Researcher: The target is a homeobox domain-containing protein from Bilateria, and the sequence may be only one domain of it. The binder is a 77-residue minibinder. These are the two starting sequences.

Target: MQKSGDFERLRQFLDSLPPSSPICESVLCARATLAFQEGNFSDLYAILEGNAFAPSNHQRLQALWLQAHYAEEEKIKGKPLGAVAKYRVRRKYPLPRTIWDGEETSYCFKEKSRAILRDWYTHNAYPSPRDKRELSELTGLTTTQVSNWFKNRRQRDRASDTRDRNFR
Starting binder, the first template: MENYTESQLKFLKALKKVYDENDDVGDDEDDLRILIDYGMDNGFDPKLDEDIYTSILFDEDDEDSFVSRLKRFLKSN

The predicted pose of the binder on its target:
């Protein structure tokens, strides 16, 4: 349970700063925390998206970002979010680069990998060892995974062809 | 009926549990792809083996895509 006196004192401190004061990272983090606590999520997002933050603050600021988006979605739905609904929110509202230095999500990577493998299979269903290494580099899959993908695809095509041929 | 490997069946059962526990997951393709991605990202298979990974990445023909298999699995159980 949050102590309301702590946030009121924080607000009073922030309000007391001269308008000409240099904006330092600690003030930005405090403003973000207060915006979250007061439910001013638009202000929170603007602070987080528009400013650079040191890695030491990233975990805390990431939590503010996620909790704010969960809270907004909960208002829309009128009920608490389950695990899959939270997962959807995280995909819809990725962390800004100002508070996170991560890679693309695995979902986008998987779609790109599927497209690469599919396109290659259309032109050559039997990749050489060199082709498999190239595909491995392009997709991030191991050469074994690439080999298995092509093997499974060919097996599926053979099963489909056999079914059609046996049909009189 | 359906020919699932042991790894596929284990993954499908874990996804069904999440599906049953979350009332906002429908059975259209977009929702089922989200469910699959959720399972992959949360490590439902204790180790992501080659068979599961290649099954998930396999190009869909409508009949034999993993999404289509999941849809049929959910309907039959």
């Amino acid at each position: 349970m949050q102590k309301s006196g702590d946030f009121e004192r924080l607000r009073q401190f922030l309000d007391s700063l001269p308008p000409s004061s240099p904006i330092c990272e600690s003030v930005l983090c405090a403003r973000a925390t207060l915006a979250f606590q007061e439910g001013n999520f638009s202000d929170l997002y603007a602070i987080l998206e528009g400013n650079a933050f040191a890695p030491s603050n990233h975990q805390r600021l990431q939590a503010l970002w996620l909790q704010a988006h969960y809270a907004e979605e909960e208002k829309i739905k009128g009920k608490p979010l389950g695990a899959v609904a939270k997962y959807r929110v995280r995909r819809k509202y990725p962390l800004p680069r100002t508070i996170w230095d991560g890679e693309e999500t695995s979902y986008c990577f998987k779609e790109k990998s599927r497209a690469i493998l599919r396109d290659w299979y259309t032109h050559n269903a039997y990749p050489s060892p060199r082709d498999k290494r190239e595909l491995s580099e392009l997709t991030g899959l191991t050469t074994t995974q690439v080999s298995n993908w092509f093997k499974n695809r060919r097996q599926r095509d053979r099963a489909s062809d056999t079914r059609d041929r046996n049909f009189r | 009926m359906e020919n699932y490997t042991e790894s596929q069946l284990k993954f499908l059962k874990a996804l069904k549990k999440v599906y049953d526990e979350n009332d906002d997951v429908g059975d259209d393709e977009d929702d089922l792809r989200i469910l699959i991605d959720y399972g992959m990202d949360n490590g439902f298979d204790p180790k992501l083996d080659e068979d599961i990974y290649t099954s998930i990445l396999f190009d869909e023909d409508d009949e034999d895509s993993f999404v289509s298999r999941l849809k049929r699995f959910l309907k039959s159980n």

What does the site look like?

Modeller: It is strongly basic, with greasy patches. The target offers K77, K79, R88, R91, K110, R114, R118, R153 and R156, and between them A83, V84, Y87, F109, L141 and W149. The binder answers with acids, such as D23, D31, D37 and D59, and with packing from I34, Y38, L57 and F58. Nothing here has been measured: structures and effects alike are computed.

Researcher: Take D41L with I56F. D41 is in helix 2, I56 in helix 3. What happens?

Modeller: Predicted affinity decreases, so the template stays. D41 hydrogen-bonds to the target's Y87 and S106 and packs against Y87; I56 only grazes R114. The candidate's pose is too uncertain to read. Leucine cannot make D41's hydrogen bonds, which may explain part of the drop.

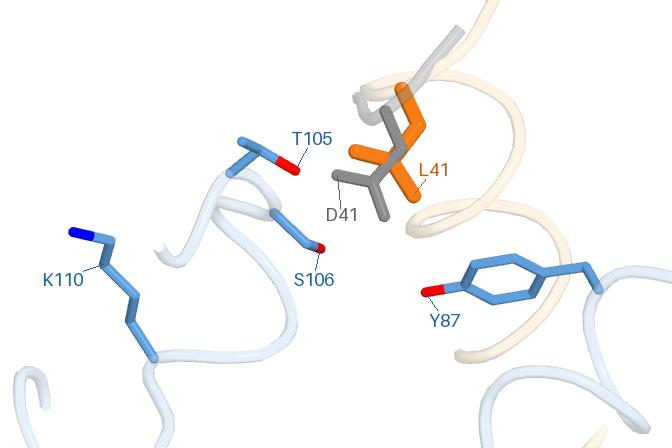
D41L on the binder, with the old side chain gray, the new one orange, and target residues Y87, T105, S106 and K110 blue. The close-ups each come from a single predicted structure, whose polar contacts are dashed; the description keeps to bonds found in a majority of the models.

Researcher: Next, Y38N in helix 2, L57F in helix 3 and D59H in the loop after it.

Modeller: The predicted effect is strongly negative, and the template is kept. Y38 packs on the target's A83 and Y87, L57 on K110, R114 and L141, and D59 forms salt bridges with R118 and R153. No new contacts can be trusted. Histidine lacks aspartate's negative charge, a likely cost beside two arginines, but the three edits can't be separated.

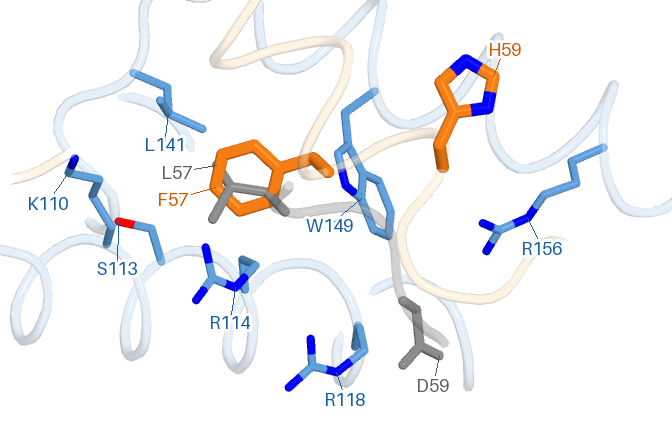
L57F and D59H near target residues K110, R114, R118, L141, W149 and R156.

Researcher: And D23P, in the loop before helix 2, with Y38L?

Modeller: Computed binding goes down sharply; the template is unchanged. D23 has a salt bridge with the target's K79, and Y38 stacks its ring against A83 and Y87. The model can't place the variant reliably. Proline carries no charge to pair with K79, so that bridge is presumably lost.

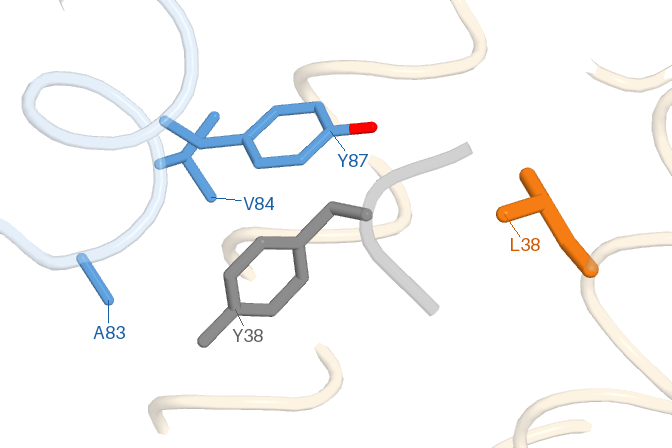
Y38L laid onto the earlier design's pose, near target residues A83, V84 and Y87.

Researcher: What about I34F in helix 2 and T54N in helix 3?

Modeller: Predicted affinity decreases, and the template stands. I34 packs on the target's Y87 and R88, T54 on N148 and W149. The new placement is unclear. Phenylalanine is bulkier than isoleucine and may fit less well, though T54N could share the blame.

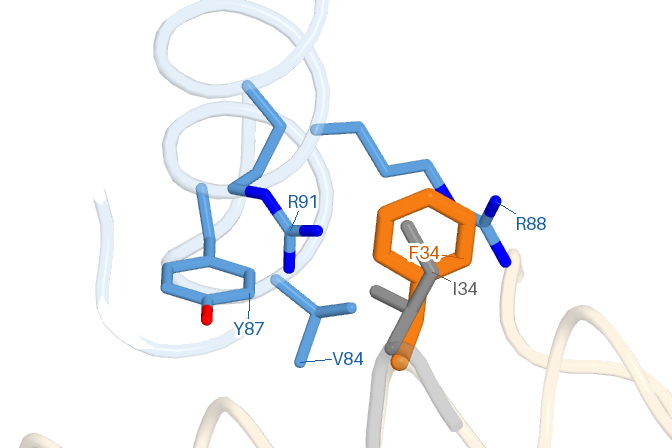
I34F near target residues V84, Y87, R88 and R91.

Researcher: Now V25A in the loop, D31E in helix 2 and F58V in helix 3.

Modeller: The predicted effect is negative; we keep the template. V25 packs on the target's V84, D31 pairs with R88, and F58 covers W149, N152, R153 and R156. What replaces these contacts is uncertain. Alanine and valine are smaller than the residues they replace, so packing probably suffers, while D31E at least keeps its charge.

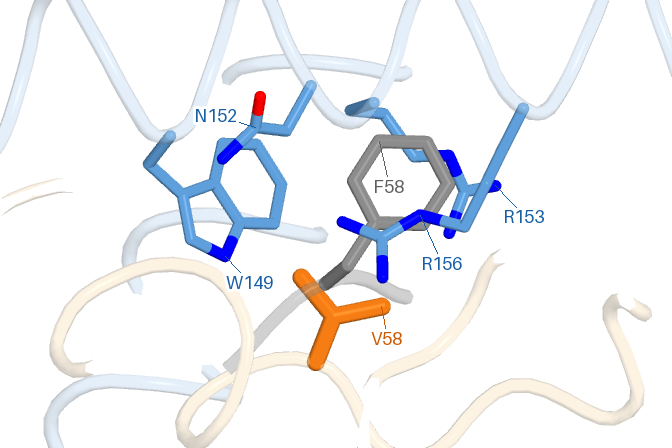
F58V near target residues W149, N152, R153 and R156.

Researcher: R33A in helix 2 and Y53F in helix 3?

Modeller: Computed binding goes down, leaving the template as it was. R33 has no steady contact with the target, and Y53 packs on L141 and Q145. Y53F keeps the ring and loses only a hydroxyl, so the known contacts don't explain the drop, and the variant's own pose is too doubtful to help.

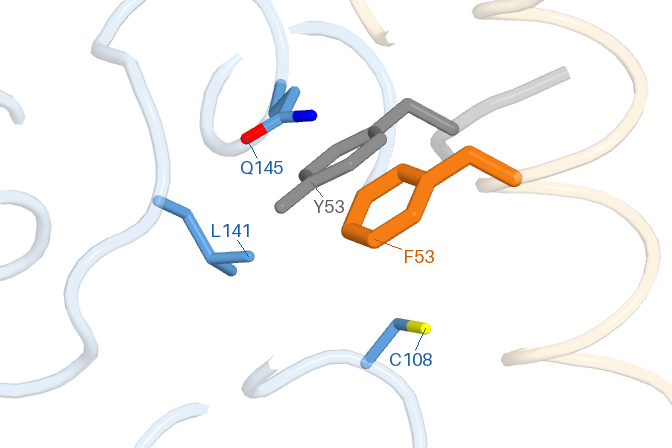
Y53F near target residues C108, L141 and Q145.

Researcher: N22W, in the loop before helix 2, plus E50Y at helix 3?

Modeller: Predicted affinity decreases by a large margin, so the template remains. N22 packs on the target's V84; E50 hydrogen-bonds to Q145 and packs on T144 and Q145. The variant has no dependable pose. Two bulky aromatics replace smaller polar side chains, and they may simply not fit.

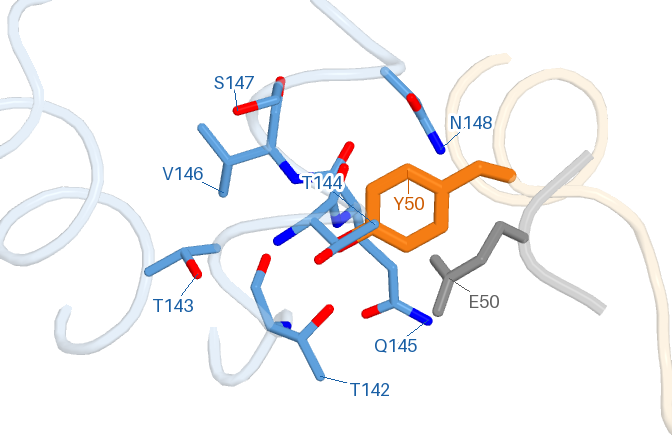
E50Y laid onto the earlier design's pose, near target residues T144, Q145 and N148.

Researcher: Y38L again, this time with V18D in helix 1.

Modeller: The predicted effect is negative, and the template holds. V18 makes only slight contact with the target's V84, while Y38 packs on A83 and Y87. The new contacts can't be read. Leucine has no aromatic ring to lay against Y87, and a charge at 18 suits a greasy neighbour poorly; either could contribute.

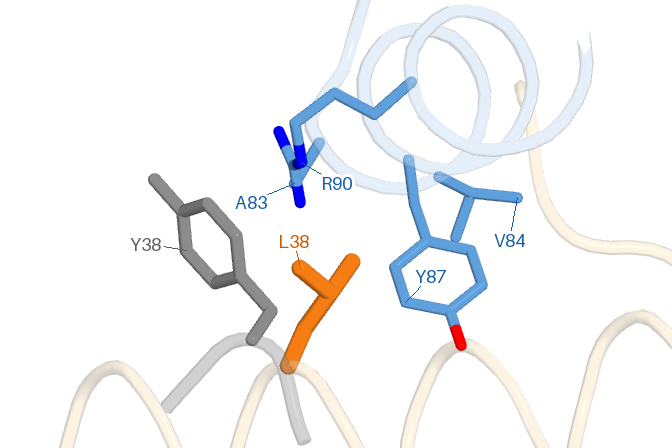
Y38L near target residues A83, V84, Y87 and R90.

Researcher: Is N22Q with E50I any different?

Modeller: Computed binding goes down here too, and the template stays. N22Q keeps the amide but lengthens the side chain beside the target's V84. E50I removes an acid, and isoleucine cannot make E50's hydrogen bond to Q145, a plausible loss. The model is unsure of the resulting pose.

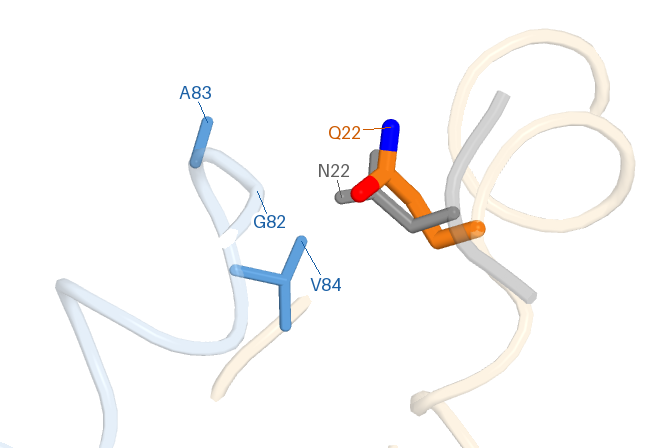
N22Q laid onto the earlier design's pose, near target residues G82, A83 and V84.

Researcher: Then I34A, E50D and T54D together.

Modeller: The predicted effect is strongly negative; the template is not replaced. I34 packs on the target's Y87 and R88, E50 hydrogen-bonds to Q145, and T54 packs on N148 and W149. The new arrangement is unresolved. Alanine is much smaller than isoleucine and probably covers Y87 less, but no edit is isolated.

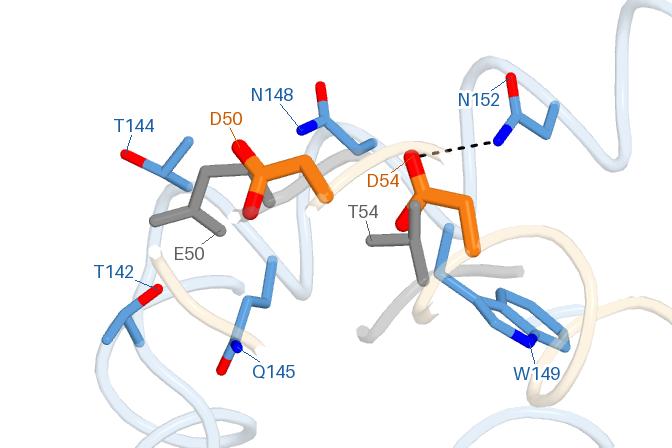
T54D and E50D near target residues T144, Q145, N148 and W149.

Researcher: D41E in helix 2, with S65E in helix 4?

Modeller: Predicted affinity increases, and this candidate becomes the template. E41 still packs on the target's Y87, adds T105, and hydrogen-bonds to both the side chain and backbone of S106. E65 has no steady contact. Elsewhere, E63 gains salt bridges with K110 and R114, and Y53 reaches F109. The longer acid may suit S106 better, though S65E came along with it.

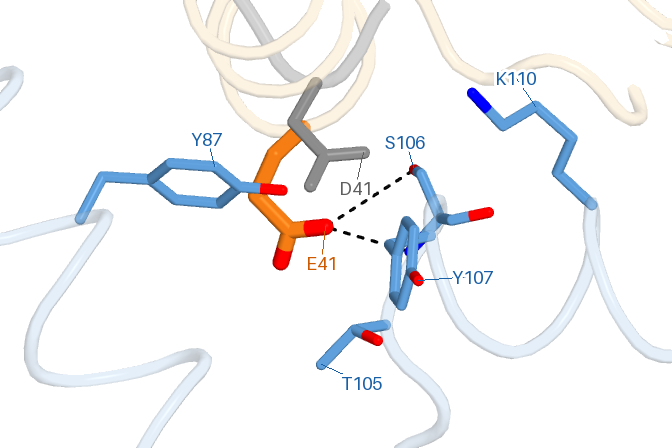
D41E near target residues Y87, T105, S106, Y107 and K110.

Researcher: On that template, Y38F in helix 2 and F44L in the loop that follows.

Modeller: Computed binding goes up, so the template now carries F38 and L44. F38 keeps the packing on the target's A83, V84 and Y87; position 44 touches nothing steadily, before or after. N22 gains a hydrogen bond to V84's backbone, D24 a salt bridge with K77, and F58 packing on F109, while Y53 loses F109. Dropping a polar hydroxyl in a greasy spot may help, but F44L could matter too.

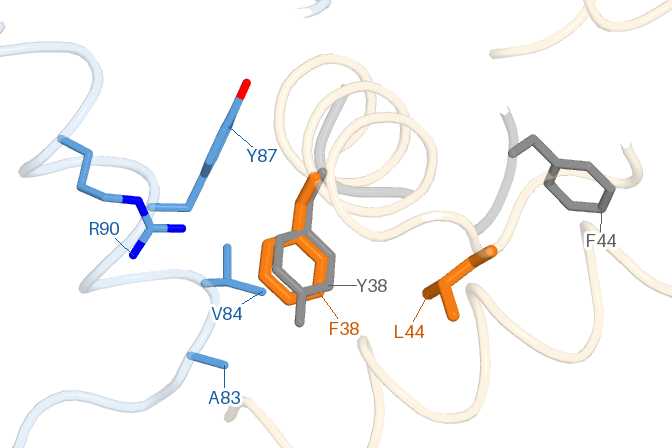
Y38F and F44L near target residues A83, V84, Y87 and R90.

Researcher: A14I in helix 1, G39V in helix 2 and F58L in helix 3?

Modeller: The predicted effect is positive, and all three edits join the template. Positions 14 and 39 have no steady target contact. L58 keeps its packing on the target's L141, gains W149, and gives up F109, S113 and L117. Y53 gains K110, but D24 loses K77 and its bond to R88. On balance the contacts don't explain the gain.

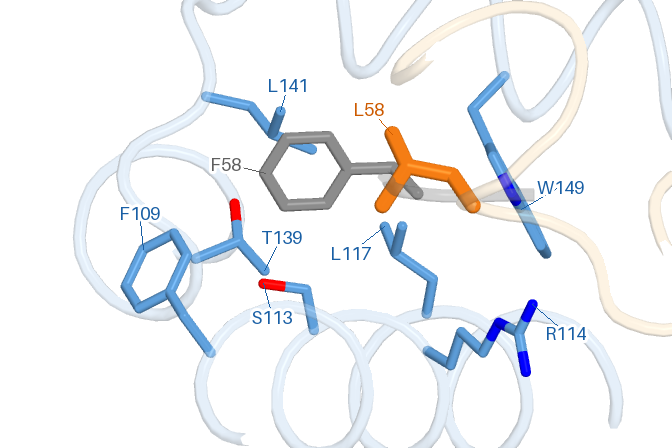
F58L near target residues F109, S113, R114, L117, L141 and W149.

Researcher: Now F38R, E41D and N77R, the last in the tail loop.

Modeller: Predicted affinity decreases by a large margin, and the template is retained. R38 still touches the target's A83 and Y87 but loses V84. D41 keeps S106's backbone, loses its side chain, and bonds to Y87. N22 loses V84 altogether, and R77 touches nothing. Adding positive charge to a basic site is a likely cost.

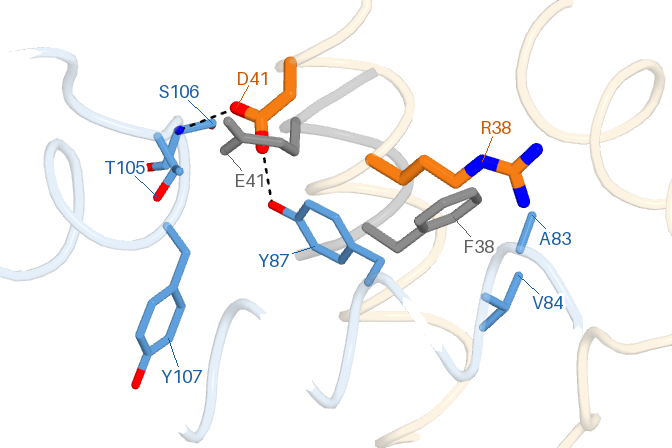
E41D and F38R near target residues A83, V84, Y87, T105 and S106.

Researcher: And N22V, I34Y and F38Y?

Modeller: Computed binding goes down sharply, so the template stays. V22 still packs on the target's V84, but valine's side chain cannot make N22's hydrogen bonds to the backbone of A83 and V84, a probable loss. D23 also drops K79. Y34 adds R88 and R91, and Y38 keeps F38's contacts, so extra contact doesn't rescue the candidate.

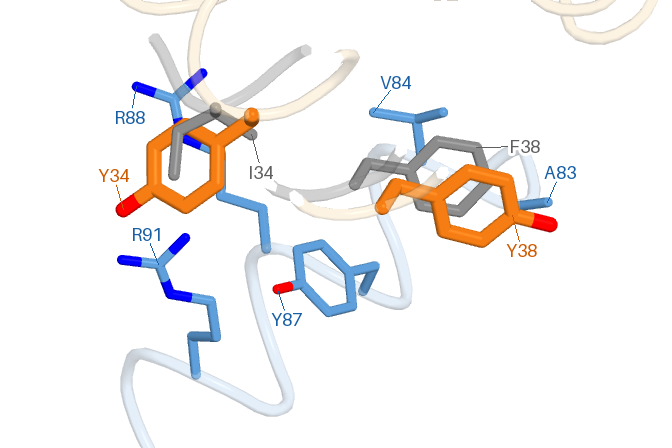
I34Y and F38Y near target residues A83, V84, Y87, R88 and R91.

Researcher: Which design ends up best?

Modeller: The template carrying D41E, S65E, Y38F, F44L, A14I, G39V and F58L. Its predicted affinity is far above the start's, and its modelled interface is confident.

Final binder: MENYTESQLKFLKILKKVYDENDDVGDDEDDLRILIDFVMENGLDPKLDEDIYTSILLDEDDEDEFVSRLKRFLKSN

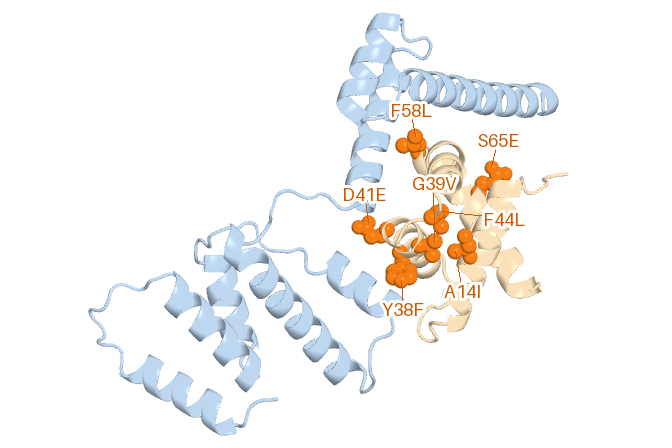
The whole final complex, target pale blue and binder pale orange, with side chains that differ from the start as orange spheres.

Researcher: So what does this target want from a binder?

Modeller: The predictions favor acids facing its lysines and arginines: D23 for K79, D31 for R88, D37 for R91 and K110, D59 and D61 for R153, D62 and E65 for R156, E63 for K110 and R114. Of these, D37, D61, D62 and E63 were never varied, so their value is inferred from contacts alone.

Around the target's Y87, they favor an aromatic at 38, best as phenylalanine, isoleucine at 34, and an acid at 41, best as glutamate. Asparagine at 22 and glutamate at 50 came out ahead of every replacement tried, as did threonine at 54. At 58, leucine came with a gain and valine with a loss.

What to avoid, on these predictions, is leucine, asparagine or arginine at 38, leucine at 41, and bulky or greasy side chains at 22 and 50. Every candidate combined edits, so each of these lessons is a lean, not a proof.